# Design review: an antibody Fv against an acyl carrier protein

The target is the acyl carrier protein of Candidatus Firestonebacteria.

Target sequence: MMIDDLKTVISQTVDMKGKVIKPEIRFVEDLGADYLDMVEVEMAVEDKFNIEILSDKNIVNIKTVADLIKIIKEKKDIQEALV

Starting Fv, numbered sequentially along each chain: VH: EVQLVQSGAEVKKPGESLKISCKGSGYTSTDTFIGWVRQMPGKGLEWMGVIDPSAGVTRYSPSFQGQVTISADKSISTAYLQWSSLKASDTAMYYCARGAANILFIPSTWDMDVWGKGTTVTVSS VL: QSVLTQPPSASGTPGQRVTISCSGSSSLDPSNNFYWYQQLPGTAPKLFIYRNTRLASGVPDRFSGSKSGTSASLAISGLRSEDEADYYCAAKDKRLRAFVFGTGTKVTVL

The two are predicted to dock like this:
């Protein structure tokens, strides 16, 4: 479920260059993403998952799809704990 | 209230330099991205590029790369569009627009939701 | 050649439904999101539809957007005289990392 939603979000924002979304995919090295591409990915993730990422200055720490998955899970766990 | 105030109309000759401005108000407490759009007389819209003033990062449309300079001074909430040597083909209306990165219904850097009124630039010999 | 091609014009009488097509070139990714802008005569453009189907704030719900592959459509139900404007689709060209506007459609209300 989460990986399928991430496939949709990433493919709508970044050129996949014929690659399949997997946790080990690197945004810069494999997809050629730059700073503004990563901002757009993070905004689309925030919209899709109803979480807040950009305020935590995490852009520089997100290198792979697995890093996004980790951050989404962490933010979802925090939201559940506060409810 | 968020507003973008653009500098006044310009009449120039080919070869002259020009720098036009886009000053924001009501958004200095939020990060935002400023895009520039050209509209030649009687023609459609053309995206020129975007800047993130907080990071100092700029991206250009390939059609405008090397033709213009997009810059910003975040201390005065102002973005700029600049030519080193104007051509008659630069005659157009130039709009600035913003996308708000921190709103829940997120306009991305590509969702331009607040627009300036435009700056008319006329370049004639 | 334009990446996003629209018909140059469309027209209808008050109350009619008008649709505007936006045809993406073969270079456009089928997963792409589409945006729609209205430009009233002598004014700046205004965002109406974002991410294919979502209405921007303050836009009447008689406007709707849809997407099919590399193509998009804007529909105006219950056409009114104030809808007379130019309409532009837009999308990100992911390979060029550039935003692109369509060729534009002038809507006339008869």
């Amino acid at each position: 479920m989460m990986i399928d939603d991430l496939k949709t979000v990433i493919s709508q924002t970044v050129d996949m260059k014929g690659k399949v979304i997997k946790p080990e995919i690197r945004f810069v090295e494999d997809l050629g993403a730059d700073y503004l591409d990563m901002v757009e990915v993070e905004m689309a993730v925030e919209d899709k998952f109803n979480i807040e990422i950009l305020s935590d200055k995490n852009i520089v720490n997100i290198k792979t799809v697995a890093d996004l998955i980790k951050i989404i899970k962490e933010k979802k766990d925090i939201q559940e704990a506060l409810v | 209230e968020v507003q973008l105030v653009q500098s006044g109309a310009e009449v120039k000759k080919p070869g002259e330099s020009l720098k036009i401005s886009c000053k924001g108000s009501g958004y200095t407490s939020t990060d935002t991205f400023i895009g520039w759009v050209r509209q030649m007389p009687g023609k459609g819209l053309e995206w020129m590029g975007v800047i993130d003033p907080s990071a100092g990062v700029t991206r250009y449309s390939p059609s405008f790369q090397g033709q213009v300079t997009i810059s910003a001074d975040k201390s005065i909430s102002t973005a700029y569009l600049q030519w080193s040597s104007l051509k008659a083909s630069d005659t157009a209306m130039y709009y600035c627009a913003r996308g708000a990165a921190n709103i829940l219904f997120i306009p991305s850097t590509w969702d331009m939701d607040v627009w300036g009124k435009g700056t008319t630039v006329t370049v004639s010999s | 050649q334009s990446v996003l091609t629209q018909p140059p014009s469309a027209s209808g009488t008050p109350g009619q439904r008008v649709t505007i097509s936006c045809s993406g070139s073969s270079s456009l990714d089928p997963s792409n999101n589409f945006y729609w802008y209205q430009q009233l005569p002598g004014t700046a453009p205004k965002l109406f539809i974002y991410r294919n189907t979502r209405l921007a704030s303050g836009v009447p719900d008689r406007f709707s957007g849809s997407k099919s592959g590399t193509s998009a459509s804007l529909a105006i139900s219950g056409l009114r005289s104030e809808d007379e404007a130019d309409y532009y689709c837009a999308a990100k060209d992911k390979r060029l990392r550039a935003f692109v506007f369509g060729t534009g459609t002038k809507v006339t209300v008869l």

Every structure and outcome here is computed, and none is measured.

## Step 1: Light-chain Arg97Lys

Light-chain Arg97, in CDR-L3, hydrogen-bonds to the target's Gly32 backbone and forms salt bridges with its Asp34 and Asp37. With Arg97Lys adopted, the target is predicted to be held more tightly. Lysine keeps the links to Gly32 and Asp37 but loses Asp34, so the contacts do not explain the gain. This variant becomes the working design.

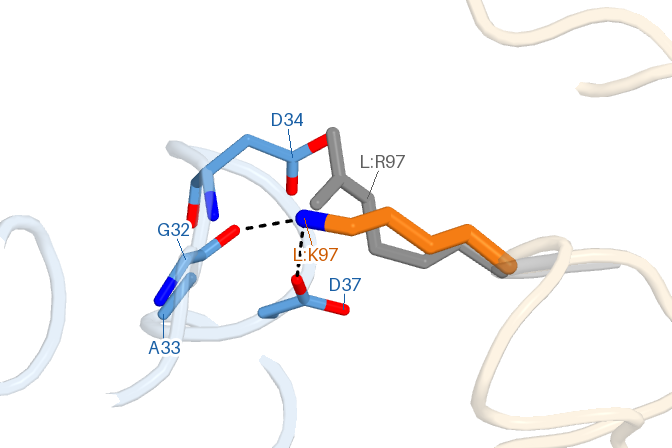
Light-chain Arg97Lys, with the old side chain gray, the new one orange, and target Gly32, Ala33, Asp34 and Asp37 blue. Each close-up shows one of several predicted models, with close polar atoms joined by dashes; some don't hold up in repeat predictions, and the text doesn't count them.

## Step 2: Heavy-chain Arg59Val

Heavy-chain Arg59, in CDR-H2, forms salt bridges with target Asp34 and Asp37 and rests against Leu36. With Arg59Val in place, the binder is predicted to fall far short of the working design. Valine still meets Leu36, but the bridges vanish and the binder docks differently, probably because these aspartates need a positive partner. Arg59 stays.

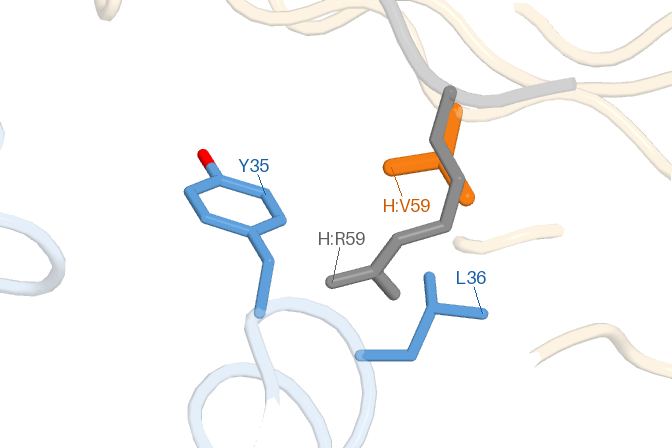
Heavy-chain Arg59Val near target Tyr35 and Leu36, with the old binder laid onto the new pose.

## Step 3: Heavy-chain Ile106Thr and Pro107Ser, light-chain Lys94Asn

In CDR-H3, Ile106 lies against target Met43, and Pro107 has no stable contact. In CDR-L3, Lys94 hydrogen-bonds to the target's Ser11 backbone and runs along Thr13, Val14 and Asp15. The variant's modelled grip is about as tight as before.

Asn94 reproduces the lysine's contacts, suggesting that they need no charge, while Thr106 and Ser107 only graze Met43. The pose shifts: heavy-chain Arg59 and Trp110 pick up target Glu40, and light-chain Asn33 stops packing against target Gln12. None of these replacements is kept.

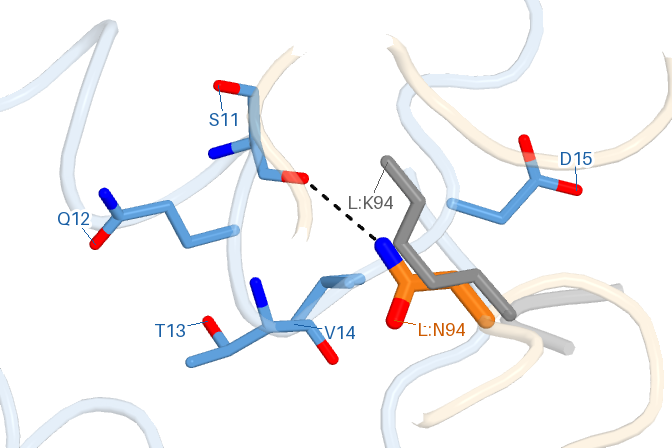
Light-chain Lys94Asn beside target Ser11 through Asp15.

## Step 4: Heavy-chain Asp31Arg

Heavy-chain Asp31, in CDR-H1, makes no lasting contact. If the binder takes on Asp31Arg, its engagement with the target is expected to improve. Arginine hydrogen-bonds to target Tyr35, and reversing the charge plausibly suits such an acidic protein. Arg31 joins the working design.

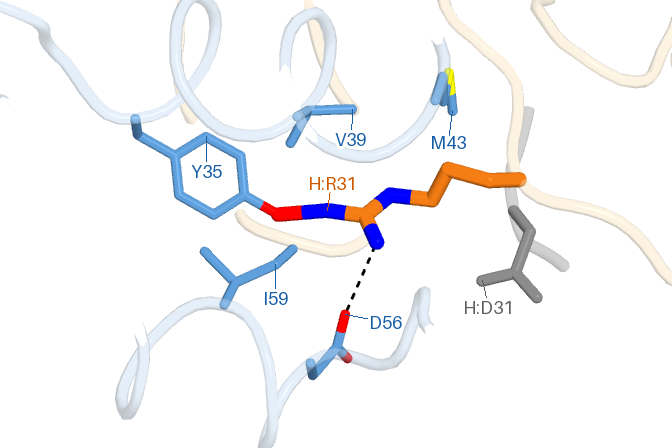
Heavy-chain Asp31Arg with target Tyr35, Val39, Met43, Asp56 and Ile59.

## Step 5: Heavy-chain Thr109Ile

Heavy-chain Thr109, in CDR-H3, has no consistent partner on the target. For Thr109Ile, the predicted outcome is essentially unchanged affinity. Isoleucine reaches target Met43, but this hydrophobic contact apparently adds little. The working design keeps threonine.

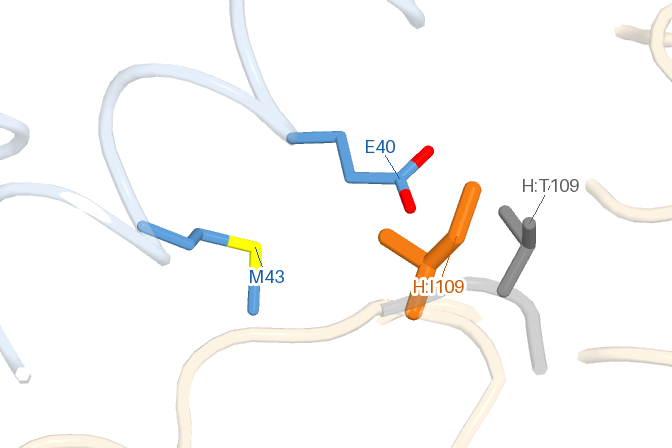
Heavy-chain Thr109Ile with target Glu40 and Met43.

## Step 6: Heavy-chain Phe105Tyr and Trp110Tyr, light-chain Lys92Arg

In the working design, neither Phe105 nor Trp110 of CDR-H3 touches the target steadily. Lys92, in CDR-L3, hydrogen-bonds to the target's Thr13 backbone and forms salt bridges with Asp37 and Glu40. Should these replacements be adopted, the target is predicted to be held far more weakly.

Neither tyrosine finds a stable partner, while Arg92 keeps the lysine's links and adds packing against Glu40. The pose shifts, and light-chain Ser31 loses its packing against target Ser11. This step alone cannot assign the blame, and the whole set is dropped.

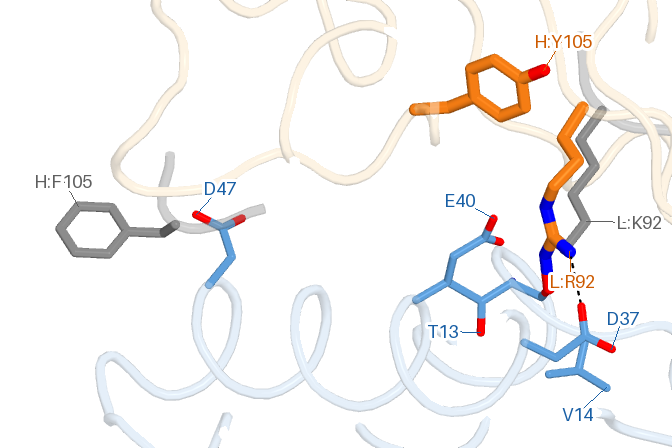
Light-chain Lys92Arg and heavy-chain Phe105Tyr with target Thr13, Val14, Asp37, Glu40 and Asp47.

## Step 7: Light-chain Lys92Arg

Light-chain Lys92, linked to target Thr13, Asp37 and Glu40, is now replaced alone. With Lys92Arg in place, the binder is predicted to underperform the working design by a wide margin. Those links persist, with added packing against Glu40, but light-chain Ser31 again loses its packing against target Ser11.

Arginine's broad guanidinium group may fit poorly where lysine's compact amine sits. This replacement could by itself account for the loss in step 6, and Lys92 stays.

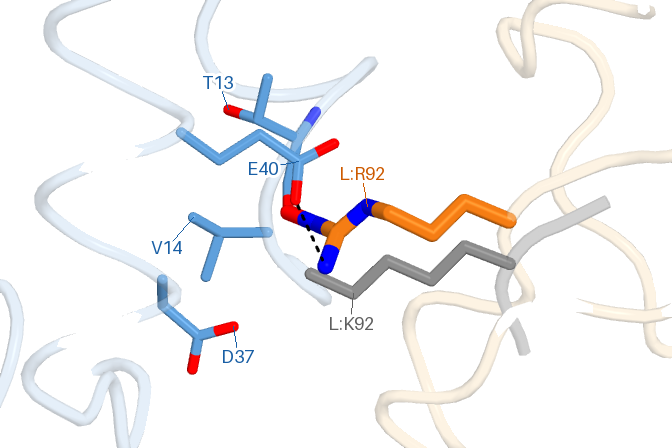
Light-chain Lys92Arg with target Thr13, Val14, Asp37 and Glu40.

## Step 8: Heavy-chain Phe105Trp

Heavy-chain Phe105 has no settled contact with the target. The Phe105Trp variant's computed grip is about the same as before. Tryptophan finds no partner either, which probably explains why the larger ring makes little difference. It is not carried forward.

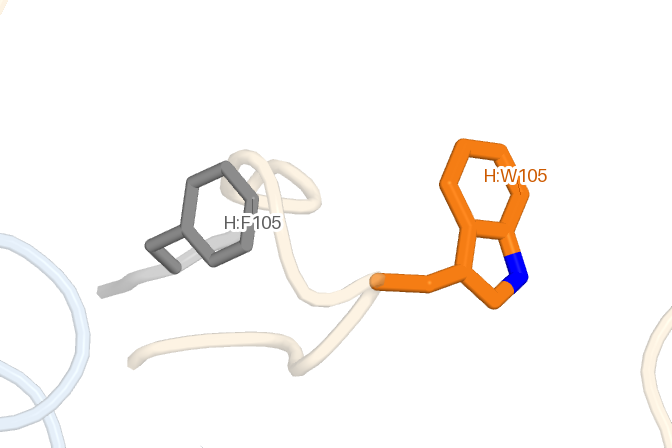
Heavy-chain Phe105Trp, with the old binder laid onto the new pose and no target residue close enough to draw.

## Step 9: Heavy-chain Ala55Val, light-chain Ser31Arg, Arg51Ser and Lys97Gly

Ala55 of CDR-H2 touches target Tyr35, and Ser31 of CDR-L1 hydrogen-bonds to and rests on target Ser11. Arg51 of CDR-L2 pairs with target Asp47, and Lys97 of CDR-L3 holds target Gly32 and Asp37. If the binder takes on all four replacements, its engagement is expected to be severely impaired.

Val55 still meets Tyr35, and light-chain Arg31 lies against target Ser11 and Met16 without the hydrogen bond. Ser51 and Gly97 make no stable contact. The lost salt bridges are a likely cause, though no replacement is isolated. All are discarded.

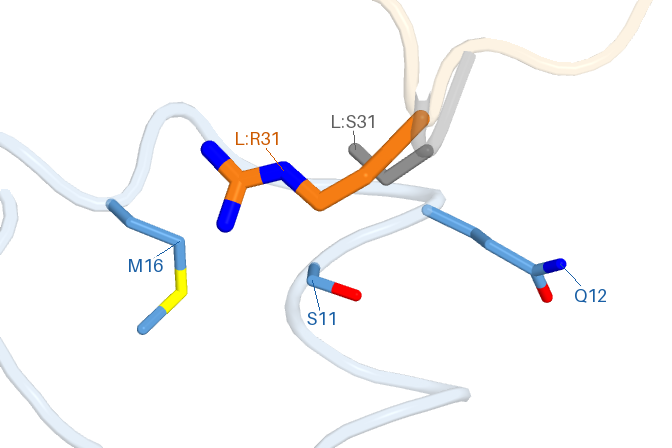
Light-chain Ser31Arg with target Ser11, Gln12 and Met16.

## Step 10: Heavy-chain Phe105Tyr, light-chain Leu28Ile and Arg51Lys

Heavy-chain Phe105 and Leu28 of CDR-L1 lack steady contacts, while light-chain Arg51 forms a salt bridge with target Asp47. For this combination, the predicted outcome is a gain of affinity. Lys51 preserves the bridge, Tyr105 brushes target Asn50, and Ile28 remains unengaged. These small differences neither explain the gain nor single out its source. All three enter the working design.

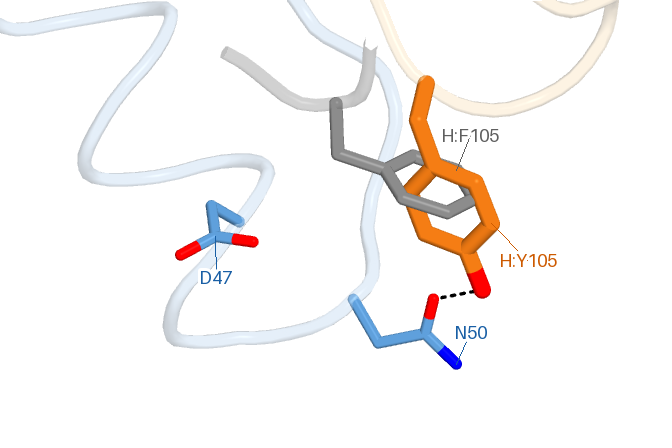
Heavy-chain Phe105Tyr with target Asp47 and Asn50.

## Step 11: Light-chain Lys92Arg

In the updated working design, light-chain Lys92 still joins target Thr13, Asp37 and Glu40. Should Lys92Arg be adopted here, the target is predicted to be held far more weakly. Arginine keeps these partners and presses against Glu40, and light-chain Lys97 even gains a bridge to target Asp34. The contacts do not account for the loss, but its recurrence suggests that shape matters here as well as charge. Lys92 is retained.

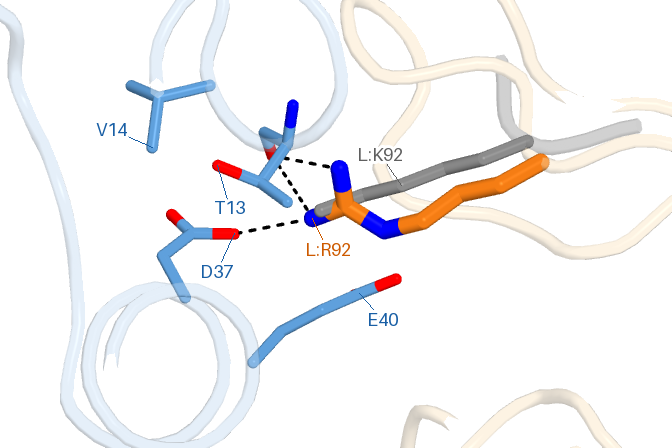
Light-chain Lys92Arg among target Thr13, Val14, Asp37 and Glu40.

## Step 12: Heavy-chain Ile103Thr

Heavy-chain Ile103, in CDR-H3, makes no persistent contact. With Ile103Thr in place, the binder roughly matches the working design in predicted affinity. Threonine is equally unengaged, so polarity here seems to matter little. Ile103 remains.

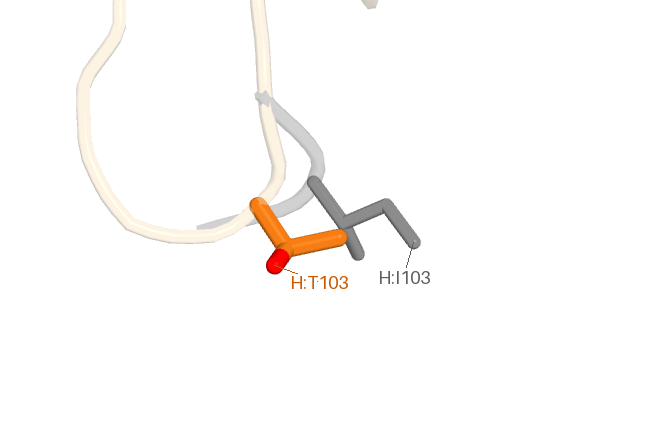
Heavy-chain Ile103Thr, with no target residue near enough to show.

## Step 13: Heavy-chain Trp110Tyr

Heavy-chain Trp110 now hydrogen-bonds to target Glu40 and lies against it. The Trp110Tyr variant's modelled grip is neither clearly tighter nor looser. Tyrosine keeps the packing without the hydrogen bond, which suggests that the bond contributes little. Trp110 stays.

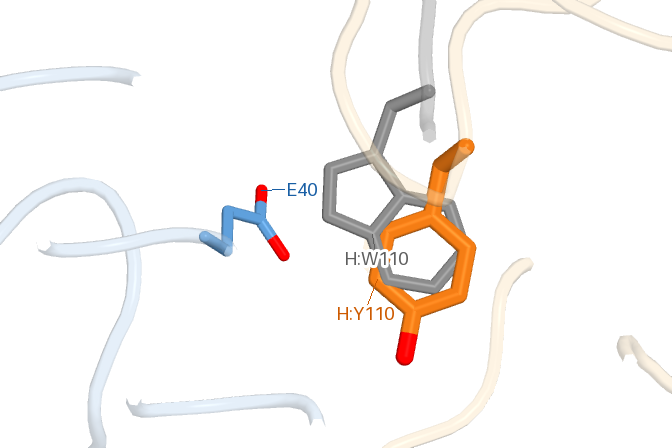
Heavy-chain Trp110Tyr with target Glu40.

## Step 14: Heavy-chain Val50Thr

Heavy-chain Val50, in CDR-H2, only just reaches target Leu36. If the binder takes on Val50Thr, its engagement is expected to be preserved. Threonine touches Leu36 just as lightly. Heavy-chain Trp110 loses its contacts with target Glu40, another hint that they are dispensable. The replacement is not kept.

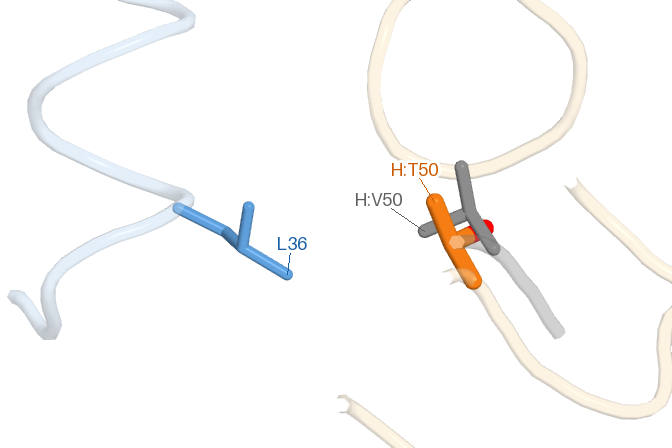
Heavy-chain Val50Thr with target Leu36.

## Step 15: Heavy-chain Arg31Pro, Phe33Ile, Val50Ile and Arg59Glu

In CDR-H1, Arg31 hydrogen-bonds to target Tyr35, and Phe33 covers target Leu36, Val39 and Met43. In CDR-H2, Val50 grazes Leu36, while Arg59 rests on it and bridges target Asp34 and Asp37. For this set, the predicted outcome is a large loss of affinity.

No reliable bound arrangement emerges, so new contacts cannot be described. Repulsion between Glu59 and the aspartates is plausible, but losing Arg31 or the aromatic ring could also contribute. The working design is unchanged.

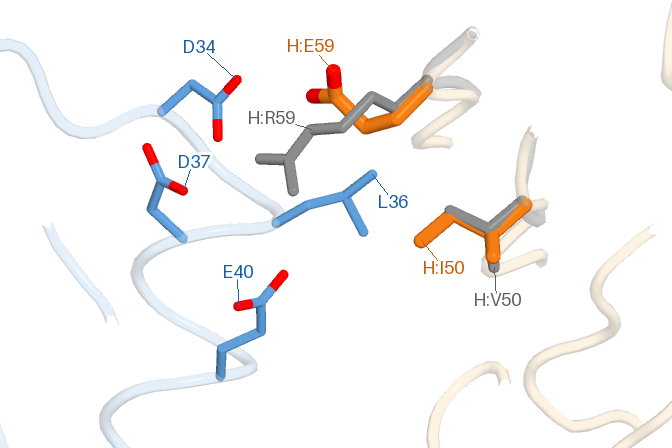
Heavy-chain Arg59Glu and Val50Ile, laid onto the earlier design's pose, with target Asp34, Leu36, Asp37 and Glu40.

## Step 16: Heavy-chain Phe33Asn, Arg59Lys, Ile106Leu and Ser108Gly

Heavy-chain Phe33 covers the target's hydrophobic patch, and Arg59 pairs with target Asp34 and Asp37. In CDR-H3, Ile106 skims target Met43 and Glu46, and Ser108 skims Met43. Should these replacements be adopted, the target is predicted to be held much more weakly.

Again the binder cannot be placed with confidence. Asparagine may cover the patch poorly, lysine may not span the aspartates, and glycine may loosen the loop, but these effects cannot be separated. None is retained.

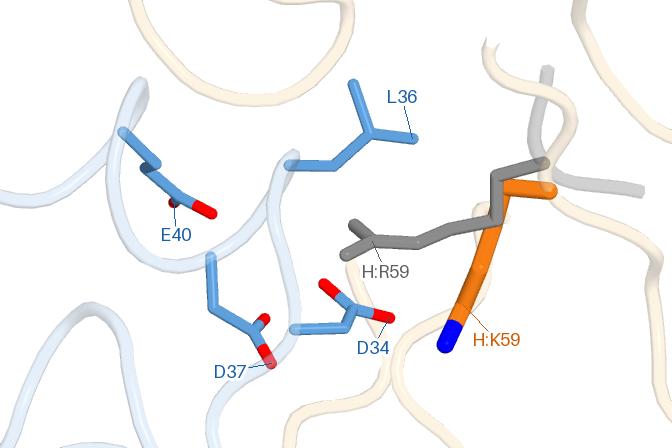
Heavy-chain Arg59Lys with target Asp34, Leu36, Asp37 and Glu40.

## Step 17: Heavy-chain Tyr105His and Pro107Ala, light-chain Arg95Met

Tyr105 and Pro107 of CDR-H3 and Arg95 of CDR-L3 make glancing contact with target Asn50, Met43 and Asp15, respectively. With these replacements in place, the binder is predicted to be about level with the working design. His105 has no stable partner, while Ala107 and Met95 keep their faint contacts. These positions appear peripheral, and the set is not adopted.

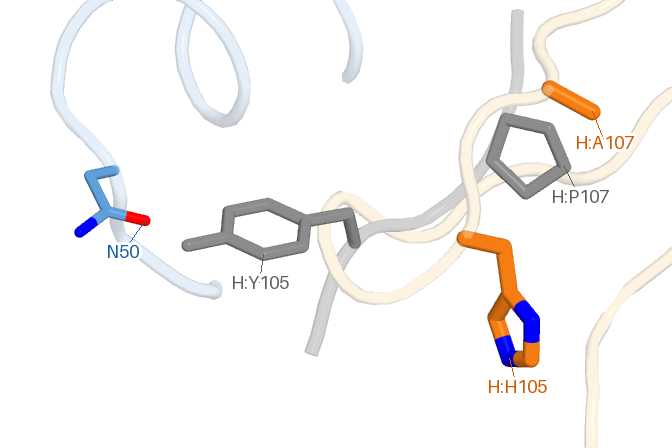
Heavy-chain Pro107Ala and Tyr105His with target Asn50.

## Step 18: Heavy-chain Asp52Leu, Ile106Asn and Thr109Ile, light-chain Asn33Leu

Asp52 of CDR-H2 hydrogen-bonds to and rests on target Tyr35. In CDR-H3, Ile106 brushes target Met43 and Glu46, and Thr109 brushes target Glu40 and Met43. Asn33 of CDR-L1 lies against target Gln12. This variant's predicted grip is tighter than before.

Leu52 gives up the hydrogen bond but contacts both Tyr35 and Leu36 of the target. Asn106 meets target Asp47, Ile109 settles against Glu40, and Leu33 stays on Gln12. Heavy-chain Arg31 also gains a salt bridge with target Glu46. Trading an acid for leucine beside a hydrophobic patch may help, but no single replacement can be credited. All four are kept.

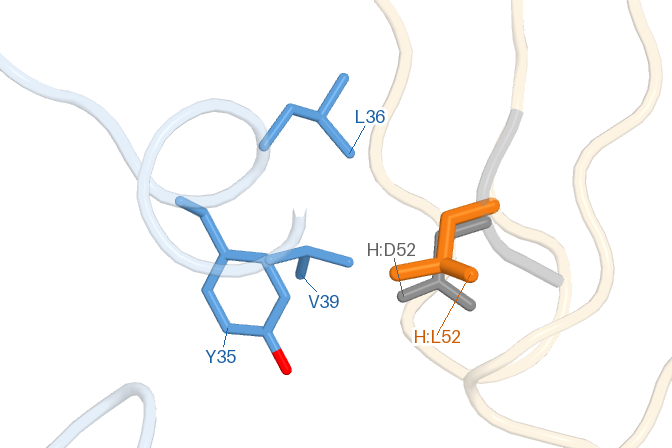
Heavy-chain Asp52Leu with target Tyr35, Leu36 and Val39.

## The resulting design

The step 18 variant is the best overall, with a confidently modelled interface and far better predicted binding than the start. It carries heavy-chain Asp31Arg, Asp52Leu, Phe105Tyr, Ile106Asn and Thr109Ile, with light-chain Leu28Ile, Asn33Leu, Arg51Lys and Arg97Lys.

Final sequence: VH: EVQLVQSGAEVKKPGESLKISCKGSGYTSTRTFIGWVRQMPGKGLEWMGVILPSAGVTRYSPSFQGQVTISADKSISTAYLQWSSLKASDTAMYYCARGAANILYNPSIWDMDVWGKGTTVTVSS VL: QSVLTQPPSASGTPGQRVTISCSGSSSIDPSNLFYWYQQLPGTAPKLFIYKNTRLASGVPDRFSGSKSGTSASLAISGLRSEDEADYYCAAKDKRLKAFVFGTGTKVTVL

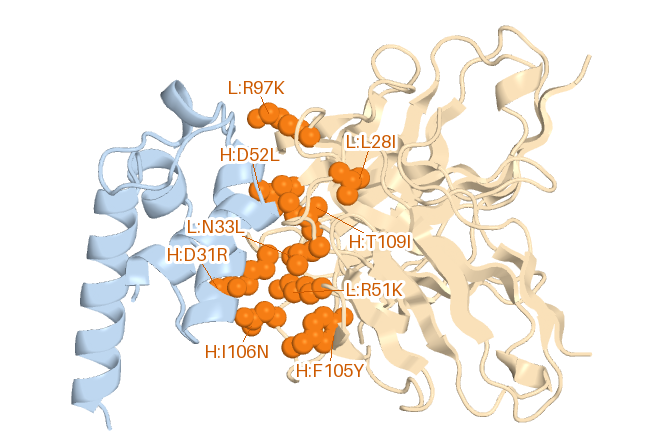
The whole final complex, with the target pale blue, the binder pale orange, and side chains that differ from the start as orange spheres.

## What this target wants from a binder

The predictions favor positive side chains facing target Asp34, Asp37 and Glu40: arginine at heavy-chain 59 and lysine at light-chain 92 and 97. They also favor arginine over aspartate at heavy-chain 31. The best design keeps basic residues at light-chain 51 and 54 opposite target Asp47, although neither is tested alone.

Over target Tyr35, Leu36, Val39 and Met43, the favored design places hydrophobic heavy-chain Phe33, Leu52, Ala55 and Val57, whose individual contributions are unresolved. Heavy-chain 50, 103, 105, 109 and 110 each tolerate the single replacement tried, without predicted gain.

The predictions argue against arginine at light-chain 92, despite its conserved charge, and against giving up heavy-chain Arg59. Less directly, they disfavor combinations that remove heavy-chain Phe33 or strip the charges from light-chain 51 and 97.